Mutating a helical minibinder against an ArsR-type protein

The binder covered a largely helical surface of an HTH arsR-type domain-containing protein from Alphaproteobacteria. Leucine, isoleucine, methionine and phenylalanine side chains formed a hydrophobic patch there, bordered by glutamines and arginines. Every structure and binding outcome described here came from prediction, and nothing was measured.

Target sequence: MGCRPSMGSSMQPITPLWEAAEATSVKLRAYAQRQRLMILINLLHGELSVHQLDDATHIGQPALSQQLAMLRSAQLVDSRREAKHVIYSLANDEVRNCVKQIETMFFTA

Starting binder: SSPSSSASAKKAQKIFNLLILLTVVLPRLIDNAAEDGDADDEEYKELIRRGKKNIIKRIEENRELLKENGMEEEADEMKEFLESLP

Here is the predicted structure of the unmutated complex.
């Protein structure tokens, strides 16, 4: 009866979690970088242009564009054109909730 | 006989999923810091230290709920893993 047989089959919530953790591993590399976290956290409060993101993060070019491309490729942000500006936003509510928790755990004393 | 044991299980599952996600972020941050040259940055080191401490605190704040839903061994494994990180 012990823990040797991974908590038994009655622990269904655990099994889907390991599958989700494996799928999430690819996205975790996109989250888990200092500059990309700063970008994502700034987008919690609304969408921002590339210039506004640079002002907020002080990352600079070309690194900022490279980080944004990685975030877009990982489907963590979306972009759209508004006149002469490119506007970035968090991709969806699932990403928003994840970034909010990362902010809470890592960026709040 | 809990009147909402199904709701308790769903809540425990959501919290556990979140804790797992947060727990695996730390080693990725450490690996990326080494590759990006940020390993000696004091603000980055504090970010990692703060995340580790706060995730452990969140595990303990939810210990009773996780135990009631059969996830205490996994909670212990997460905490031990986090404590093993540099």
């Amino acid at each position: 009866m012990g823990c040797r047989p991974s908590m038994g089959s009655s622990m269904q919530p655990i099994t889907p979690l390991w599958e989700a953790a494996e799928a999430t591993s690819v996205k975790l590399r996109a989250y888990a970088q200092r500059q990309r976290l700063m970008i994502l956290i700034n987008l919690l409060h609304g969408e921002l242009s590339v210039h506004q993101l640079d002002d907020a993060t002080h990352i600079g070019q070309p690194a900022l564009s490279q980080q944004l491309a990685m975030l877009r490729s990982a489907q963590l942000v979306d972009s759209r054109r508004e006149a002469k500006h490119v506007i970035y936003s968090l991709a969806n509510d699932e990403v928003r909730n994840c970034v909010k928790q990362i902010e809470t755990m890592f960026f709040t004393a | 006989s809990s009147p909402s044991s199904s709701a308790s299980a769903k809540k425990a599952q959501k919290i556990f999923n979140l804790l797992i996600l947060l727990t695996v972020v730390l080693p990725r941050l450490i690996d990326n810091a080494a590759e990006d040259g940020d390993a000696d940055d004091e603000e980055y080191k504090e970010l990692i230290r703060r995340g580790k401490k706060n995730i452990i605190k969140r595990i303990e704040e939810n210990r009773e709920l996780l135990k009631e839903n059969g996830m205490e061994e996994e909670a212990d494994e997460m905490k031990e893993f986090l404590e093993s990180l540099p």

The starting binder, which served as the first parent, laid helix 1 across target residues Leu28, Ala32, Ile102 and Phe106. Helix 2 covered target Met105 through Thr108, and the loop between these helices reached target Arg34. All mutations were in the binder, and each mutant was compared with its parent, the best design up to then.

Mutant 1. Per the model, R28F/E77I probably enhanced recognition of the target. Binder Arg28 in helix 1 had packed on target Ala32, close to the like charge of target Arg29. Phe28 packed against both, plausibly replacing repulsion with useful contact. The pose shifted, and binder Leu21 gained target Tyr31 and Ile102. Position 77 in helix 3 made no steady contact either way, though an indirect contribution remained possible. Both mutations were carried forward.

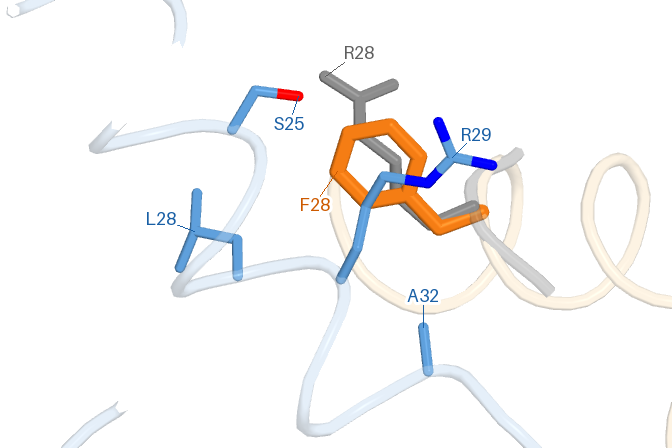
R28F near target Arg29 and Ala32, with the old side chain gray, the new one orange and target residues blue. Dashes in these pictures mark polar contacts in a single prediction; some don't hold up in repeat predictions, and the text doesn't count them.

Mutant 2. The L22N/I55V variant was predicted to bind far less strongly. Binder Leu22 in helix 1 and Ile55 in helix 2 had both rested on target Met105, with Ile55 also reaching Phe106. No reliable binding arrangement emerged for the mutant. A polar asparagine and a shorter valine could each have weakened this hydrophobic cover.

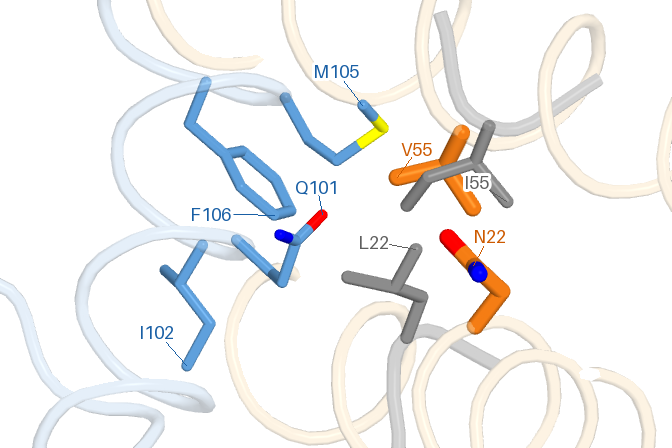
L22N/I55V overlaid on the parent's pose, beside target Met105 and Phe106.

Mutant 3. The predicted effect of N32D/Y44W on binding was unfavorable. Binder Asn32 in helix 1 had hydrogen-bonded to the backbone of target Ala32, whereas Asp32 only grazed that region. Aspartate lacks asparagine's amide donor, a possible explanation. Binder Trp44 in helix 2 packed on target Arg34 as tyrosine had, but the hydrogen bond from binder Asp36 to target Gln33 disappeared.

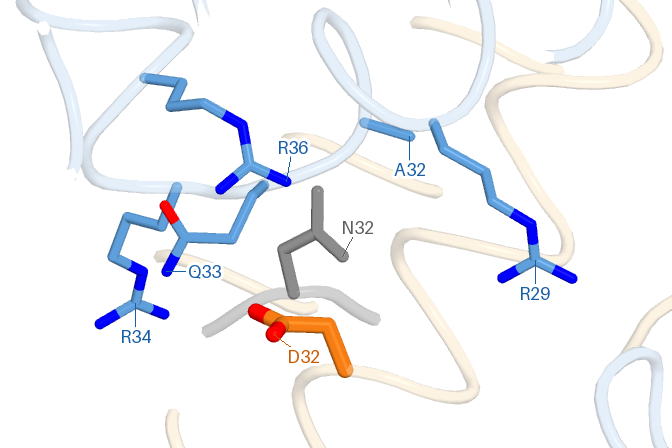
N32D beside target Ala32, Gln33 and Arg34.

Mutant 4. Per the model, L29F/L47D probably impaired recognition severely. Binder Leu29 in helix 1 had nestled among target Ala32, Gln33, Leu37 and Phe106, while binder Leu47 in helix 2 lay against target Phe106 and Phe107. The mutant could not be placed with confidence. Burying aspartate against aromatic rings is costly, although crowding by the new phenylalanine may also have mattered.

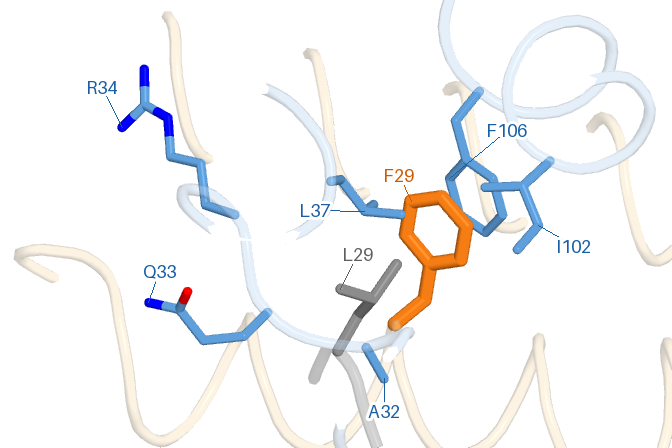
L29F overlaid on the parent's pose, among target Ala32, Gln33, Leu37 and Phe106.

Mutant 5. The L29F/R58Y variant was expected to bind less strongly. Binder Phe29 kept leucine's partners, and Tyr58 in helix 2 packed on target Met105, which arginine had only brushed. However, the pose shifted, separating binder Leu21 from target Tyr31 and binder Phe28 from target Ala32. That Phe29 could be accommodated here suggested that Asp47 had been the greater problem in mutant 4.

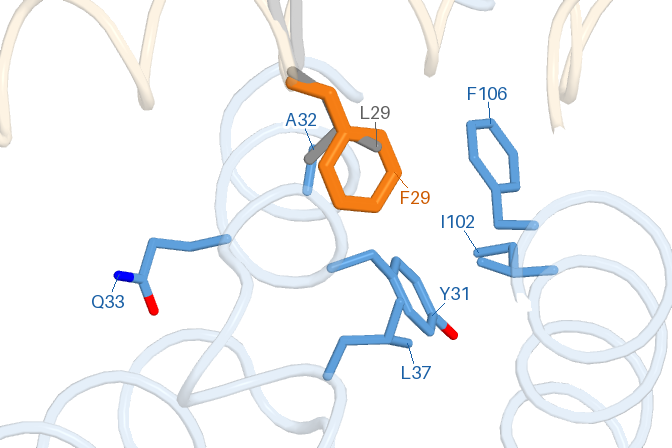
L29F near target Ala32, Leu37 and Phe106, with the parent overlaid on the new pose.

Mutant 6. For L29F/D41P, the computed effect on binding was unfavorable. Proline removed the salt bridge between the binder's loop residue Asp41 and target Arg34, and binder Phe29 no longer packed on target Gln33. The pose moved again, and binder Ile55 lost target Phe106. Every mutant containing Phe29 had fallen behind, hinting that leucine fitted better, though L29F had not been tested alone.

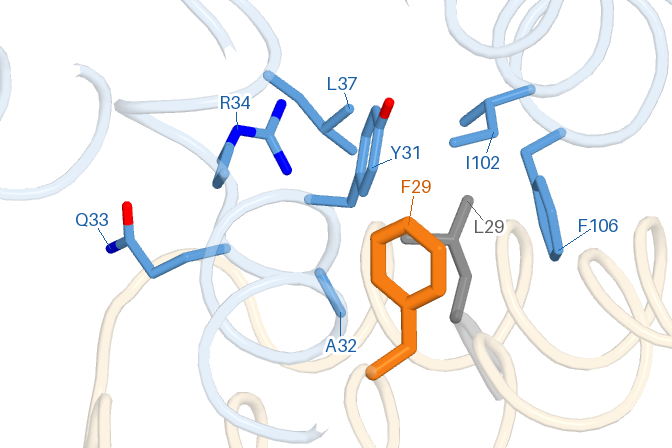
L29F among target Ala32, Gln33, Leu37 and Phe106.

Mutant 7. Per the model, L21I/L22F probably impaired recognition. In helix 1, binder Ile21 kept target Cys98 but exchanged Tyr31 and Ile102 for Leu28. Binder Phe22 spread beyond target Met105 to Gln101 and Ile102. The pose shifted, and binder Asp36 lost its hydrogen bond to target Gln33. The altered side-chain shapes may have displaced the helix despite the added packing.

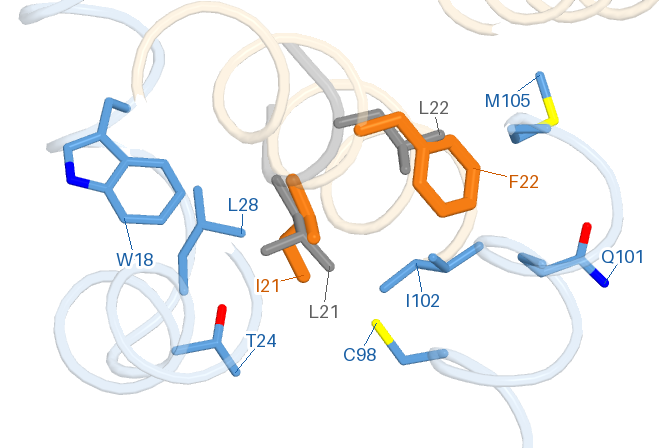
L21I/L22F near target Cys98, Ile102 and Met105, with the parent overlaid on the new pose.

Mutant 8. The L29V/R58F variant was predicted to bind much less strongly, and its position on the target was uncertain. Valine may have been too short to fill binder Leu29's place beside target Leu37 and Phe106. Binder Arg58 had made only glancing contact around target Gln101 and Met105, but a rigid phenylalanine there could also have interfered.

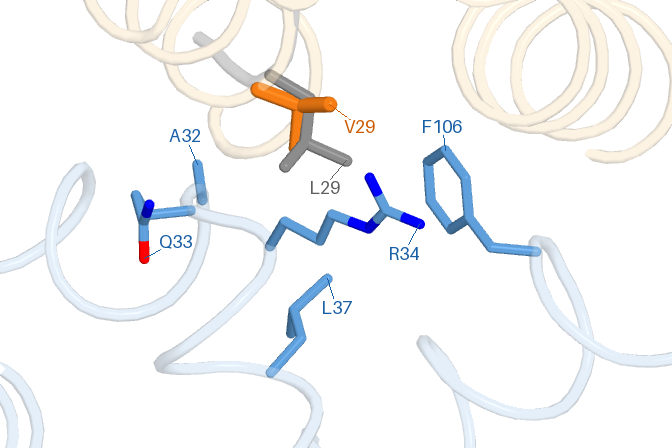
L29V overlaid on the parent's pose, near target Ala32, Leu37 and Phe106.

Mutant 9. The predicted effect of L18I/L47I on binding was favorable. Binder Ile18 in helix 1 still packed on target Gln101, and binder Ile47 still lay against target Phe106 and Phe107. Both swaps preserved size and hydrophobicity while changing the branching, and the unchanged contacts did not explain the gain. This mutant became the parent.

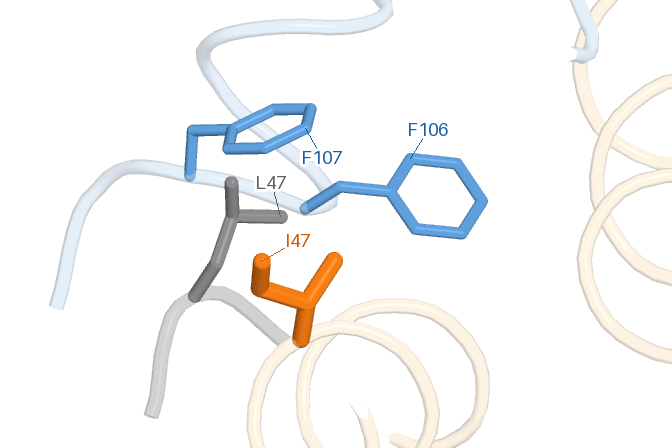
L47I beside target Phe106 and Phe107.

Mutant 10. Per the model, I48L probably enhanced recognition. Binder Ile48 in helix 2 had made no steady target contact, whereas Leu48 packed on target Phe106. Leucine branches farther from the backbone, which may have brought its methyl groups within reach of the ring. With no accompanying change, the gain belonged to this mutation, and it joined the parent.

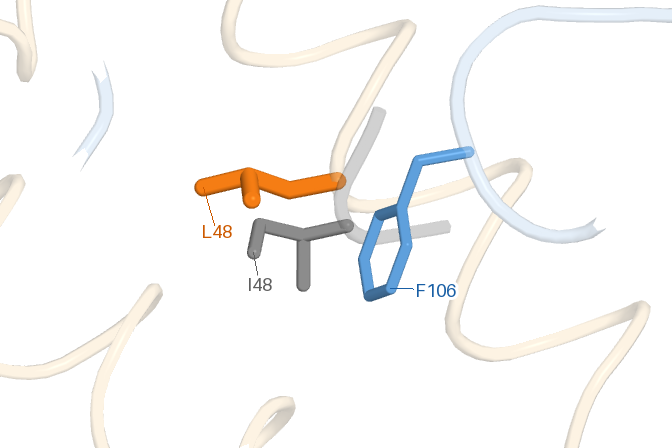
I48L beside target Phe106.

Mutant 11. The R63Y/M78A variant was predicted to bind less strongly. Neither binder Arg63 in helix 2 nor Met78 in helix 3 had steadily touched the target. Tyr63 also stayed clear, and Ala78 merely grazed target Leu17. Contacts appeared around target Leu17 and Trp18, while binder Leu21 lost target Ile102. Shrinking the methionine may have disturbed the binder's own packing.

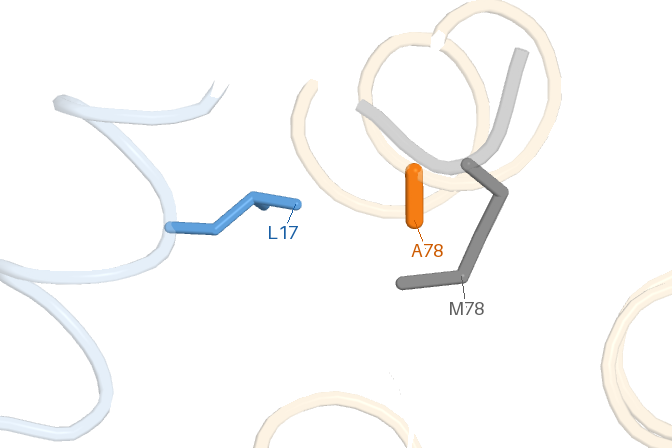
M78A near target Leu17.

Mutant 12. The computed effect of V25L/E35D on binding was roughly neutral. Binder Leu25 in helix 1 kept valine's contacts with target Ala32 and Ile102 and added Leu28 and Tyr31. As the pose shifted, binder Leu21 lost target Tyr31 and Ile102, so gains and losses may have cancelled. Binder position 35 had no steady partner either way. The parent was retained.

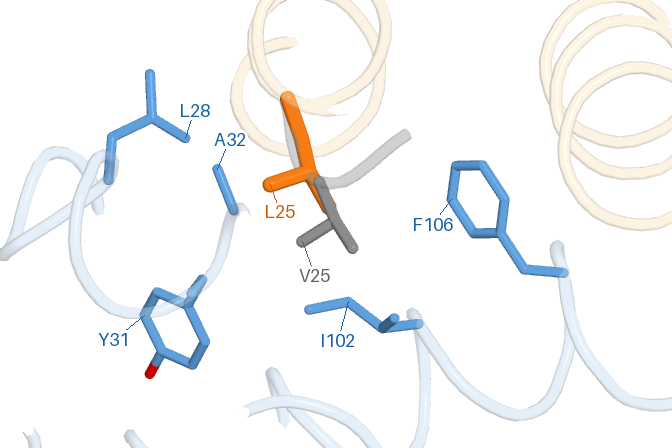
V25L among target Leu28, Tyr31, Ala32 and Ile102.

Mutant 13. Per the model, L22Y/D41E probably impaired recognition greatly, leaving no dependable pose. Binder Leu22 had packed on target Ile102 and Met105, where tyrosine would introduce both bulk and a hydroxyl group. Binder Glu41 preserved the negative charge, but its extra length might have misaligned the salt bridge to target Arg34. Either change could have been responsible.

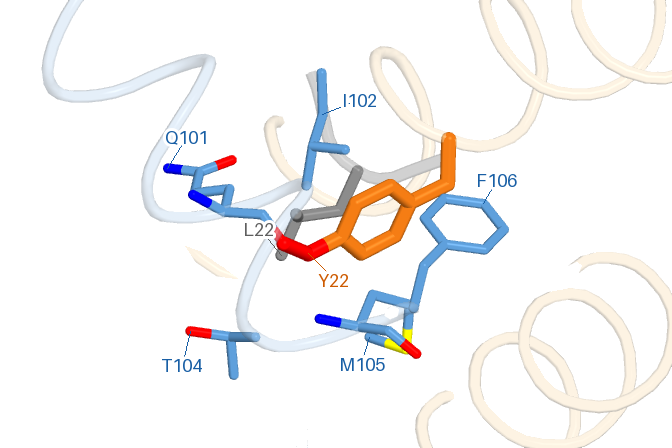
L22Y near target Ile102 and Met105.

Mutant 14. The F28V/I47L variant was expected to bind far less strongly, and no convincing complex was obtained. Binder Phe28 had packed on target Arg29, and binder Ile47 on target Phe106 and Phe107. Earlier parents had accommodated Leu47, so suspicion fell mainly on Val28, which is short and less suited to a helix.

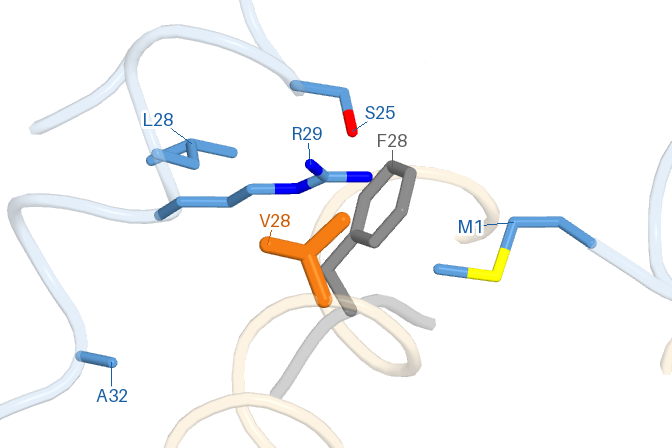
F28V near target Leu28, Arg29 and Ala32.

Mutant 15. The predicted effect of Y44H/R50E on binding was strongly unfavorable, with no trustworthy placement of the binder. In helix 2, binder Tyr44 had packed on target Arg34, and binder Arg50 had hydrogen-bonded to the backbone of target Phe106. Glutamate cannot donate such a bond and may have been repelled by the carbonyls at the target helix's end. Histidine also offered less packing surface than tyrosine.

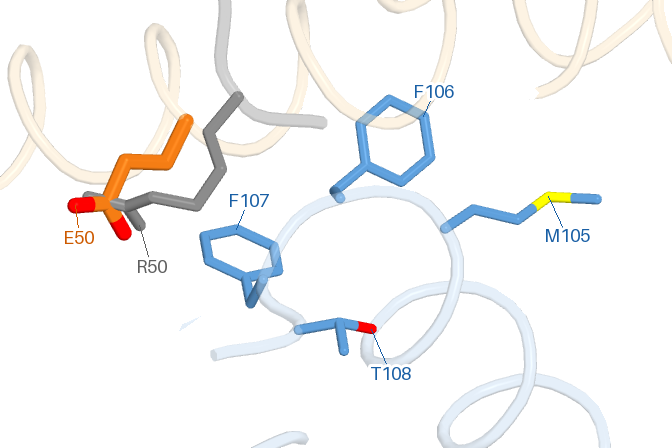
R50E near target Phe106, Phe107 and Thr108.

Mutant 16. Per the model, F81K probably impaired recognition. Binder Phe81 in helix 3 had no steady target contact, and Lys81 only skimmed target Trp18. The interface therefore offered little explanation for the cost of this single mutation. Perhaps the phenylalanine had supported the binder's hydrophobic core, a role poorly suited to a charged lysine.

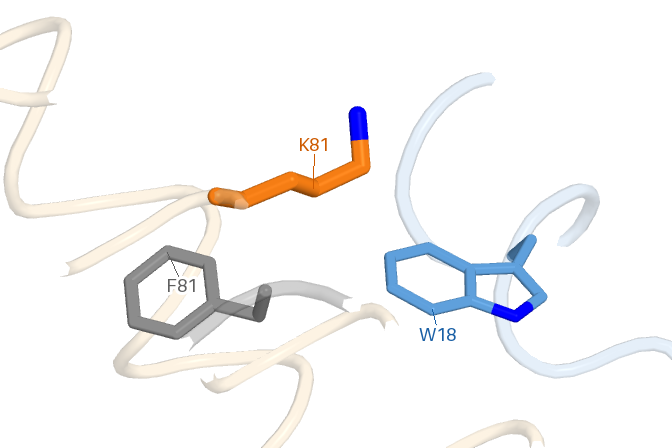
F81K near target Trp18.

Mutant 17. The I55L/E80L variant was predicted to bind much less strongly. Binder Leu55 kept target Met105 but lost isoleucine's contact with Phe106, while position 80 in helix 3 stayed without a steady partner. The pose shifted, parting binder Leu48 from target Phe106 and binder Val25 from target Ala32. Isoleucine's shape may have helped seat helix 2, though an indirect effect of E80L was not excluded.

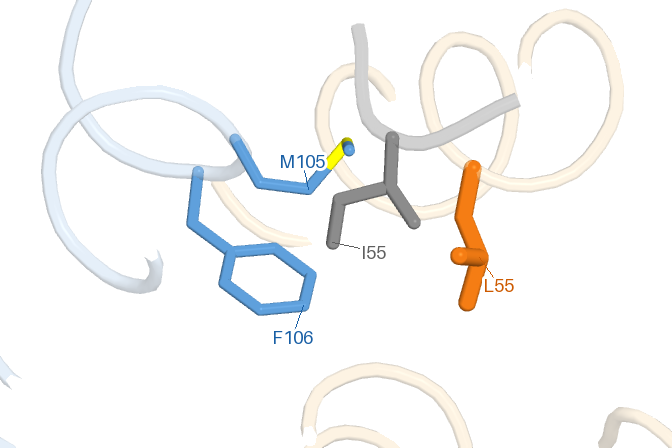
I55L beside target Met105 and Phe106.

The best design overall was mutant 10, which carried L18I/R28F/L47I/I48L/E77I. It was predicted to bind far better than the starting binder, and its interface was modelled with confidence.

Final binder: SSPSSSASAKKAQKIFNILILLTVVLPFLIDNAAEDGDADDEEYKEILRRGKKNIIKRIEENRELLKENGMEEEADIMKEFLESLP

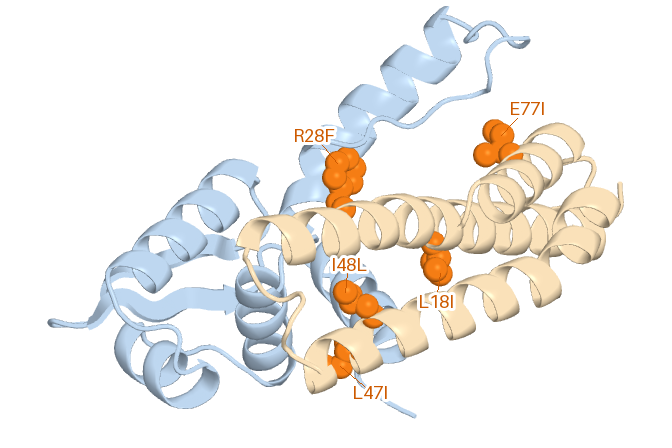
The final complex, with the target pale blue, the binder pale orange and side chains that differ from the start as orange spheres.

The predictions favored close aliphatic packing over target Ile102, Met105, Phe106 and Phe107. On the binder, this meant leucines at 21, 22, 26, 29 and 48, isoleucines at 47 and 55, and valine or leucine at 25, with Ile18 against target Gln101. Beside target Arg29, they favored binder Phe28 over designs carrying arginine or valine there.

Around the rim, the preferred design kept binder Asn32 and Arg50 hydrogen-bonded to the target backbone, and binder Asp36 to target Gln33. Target Arg34 was met by binder Asp38, Asp41 and Tyr44.

The predictions argued against polar or charged residues on the hydrophobic patch, aromatics at binder positions 22, 29 and 58, acids in place of the donors at 32 and 50, and lysine in place of Phe81. Most of these preferences came from paired mutations and remained tentative, with only the benefit of Leu48 and the cost of Lys81 isolated.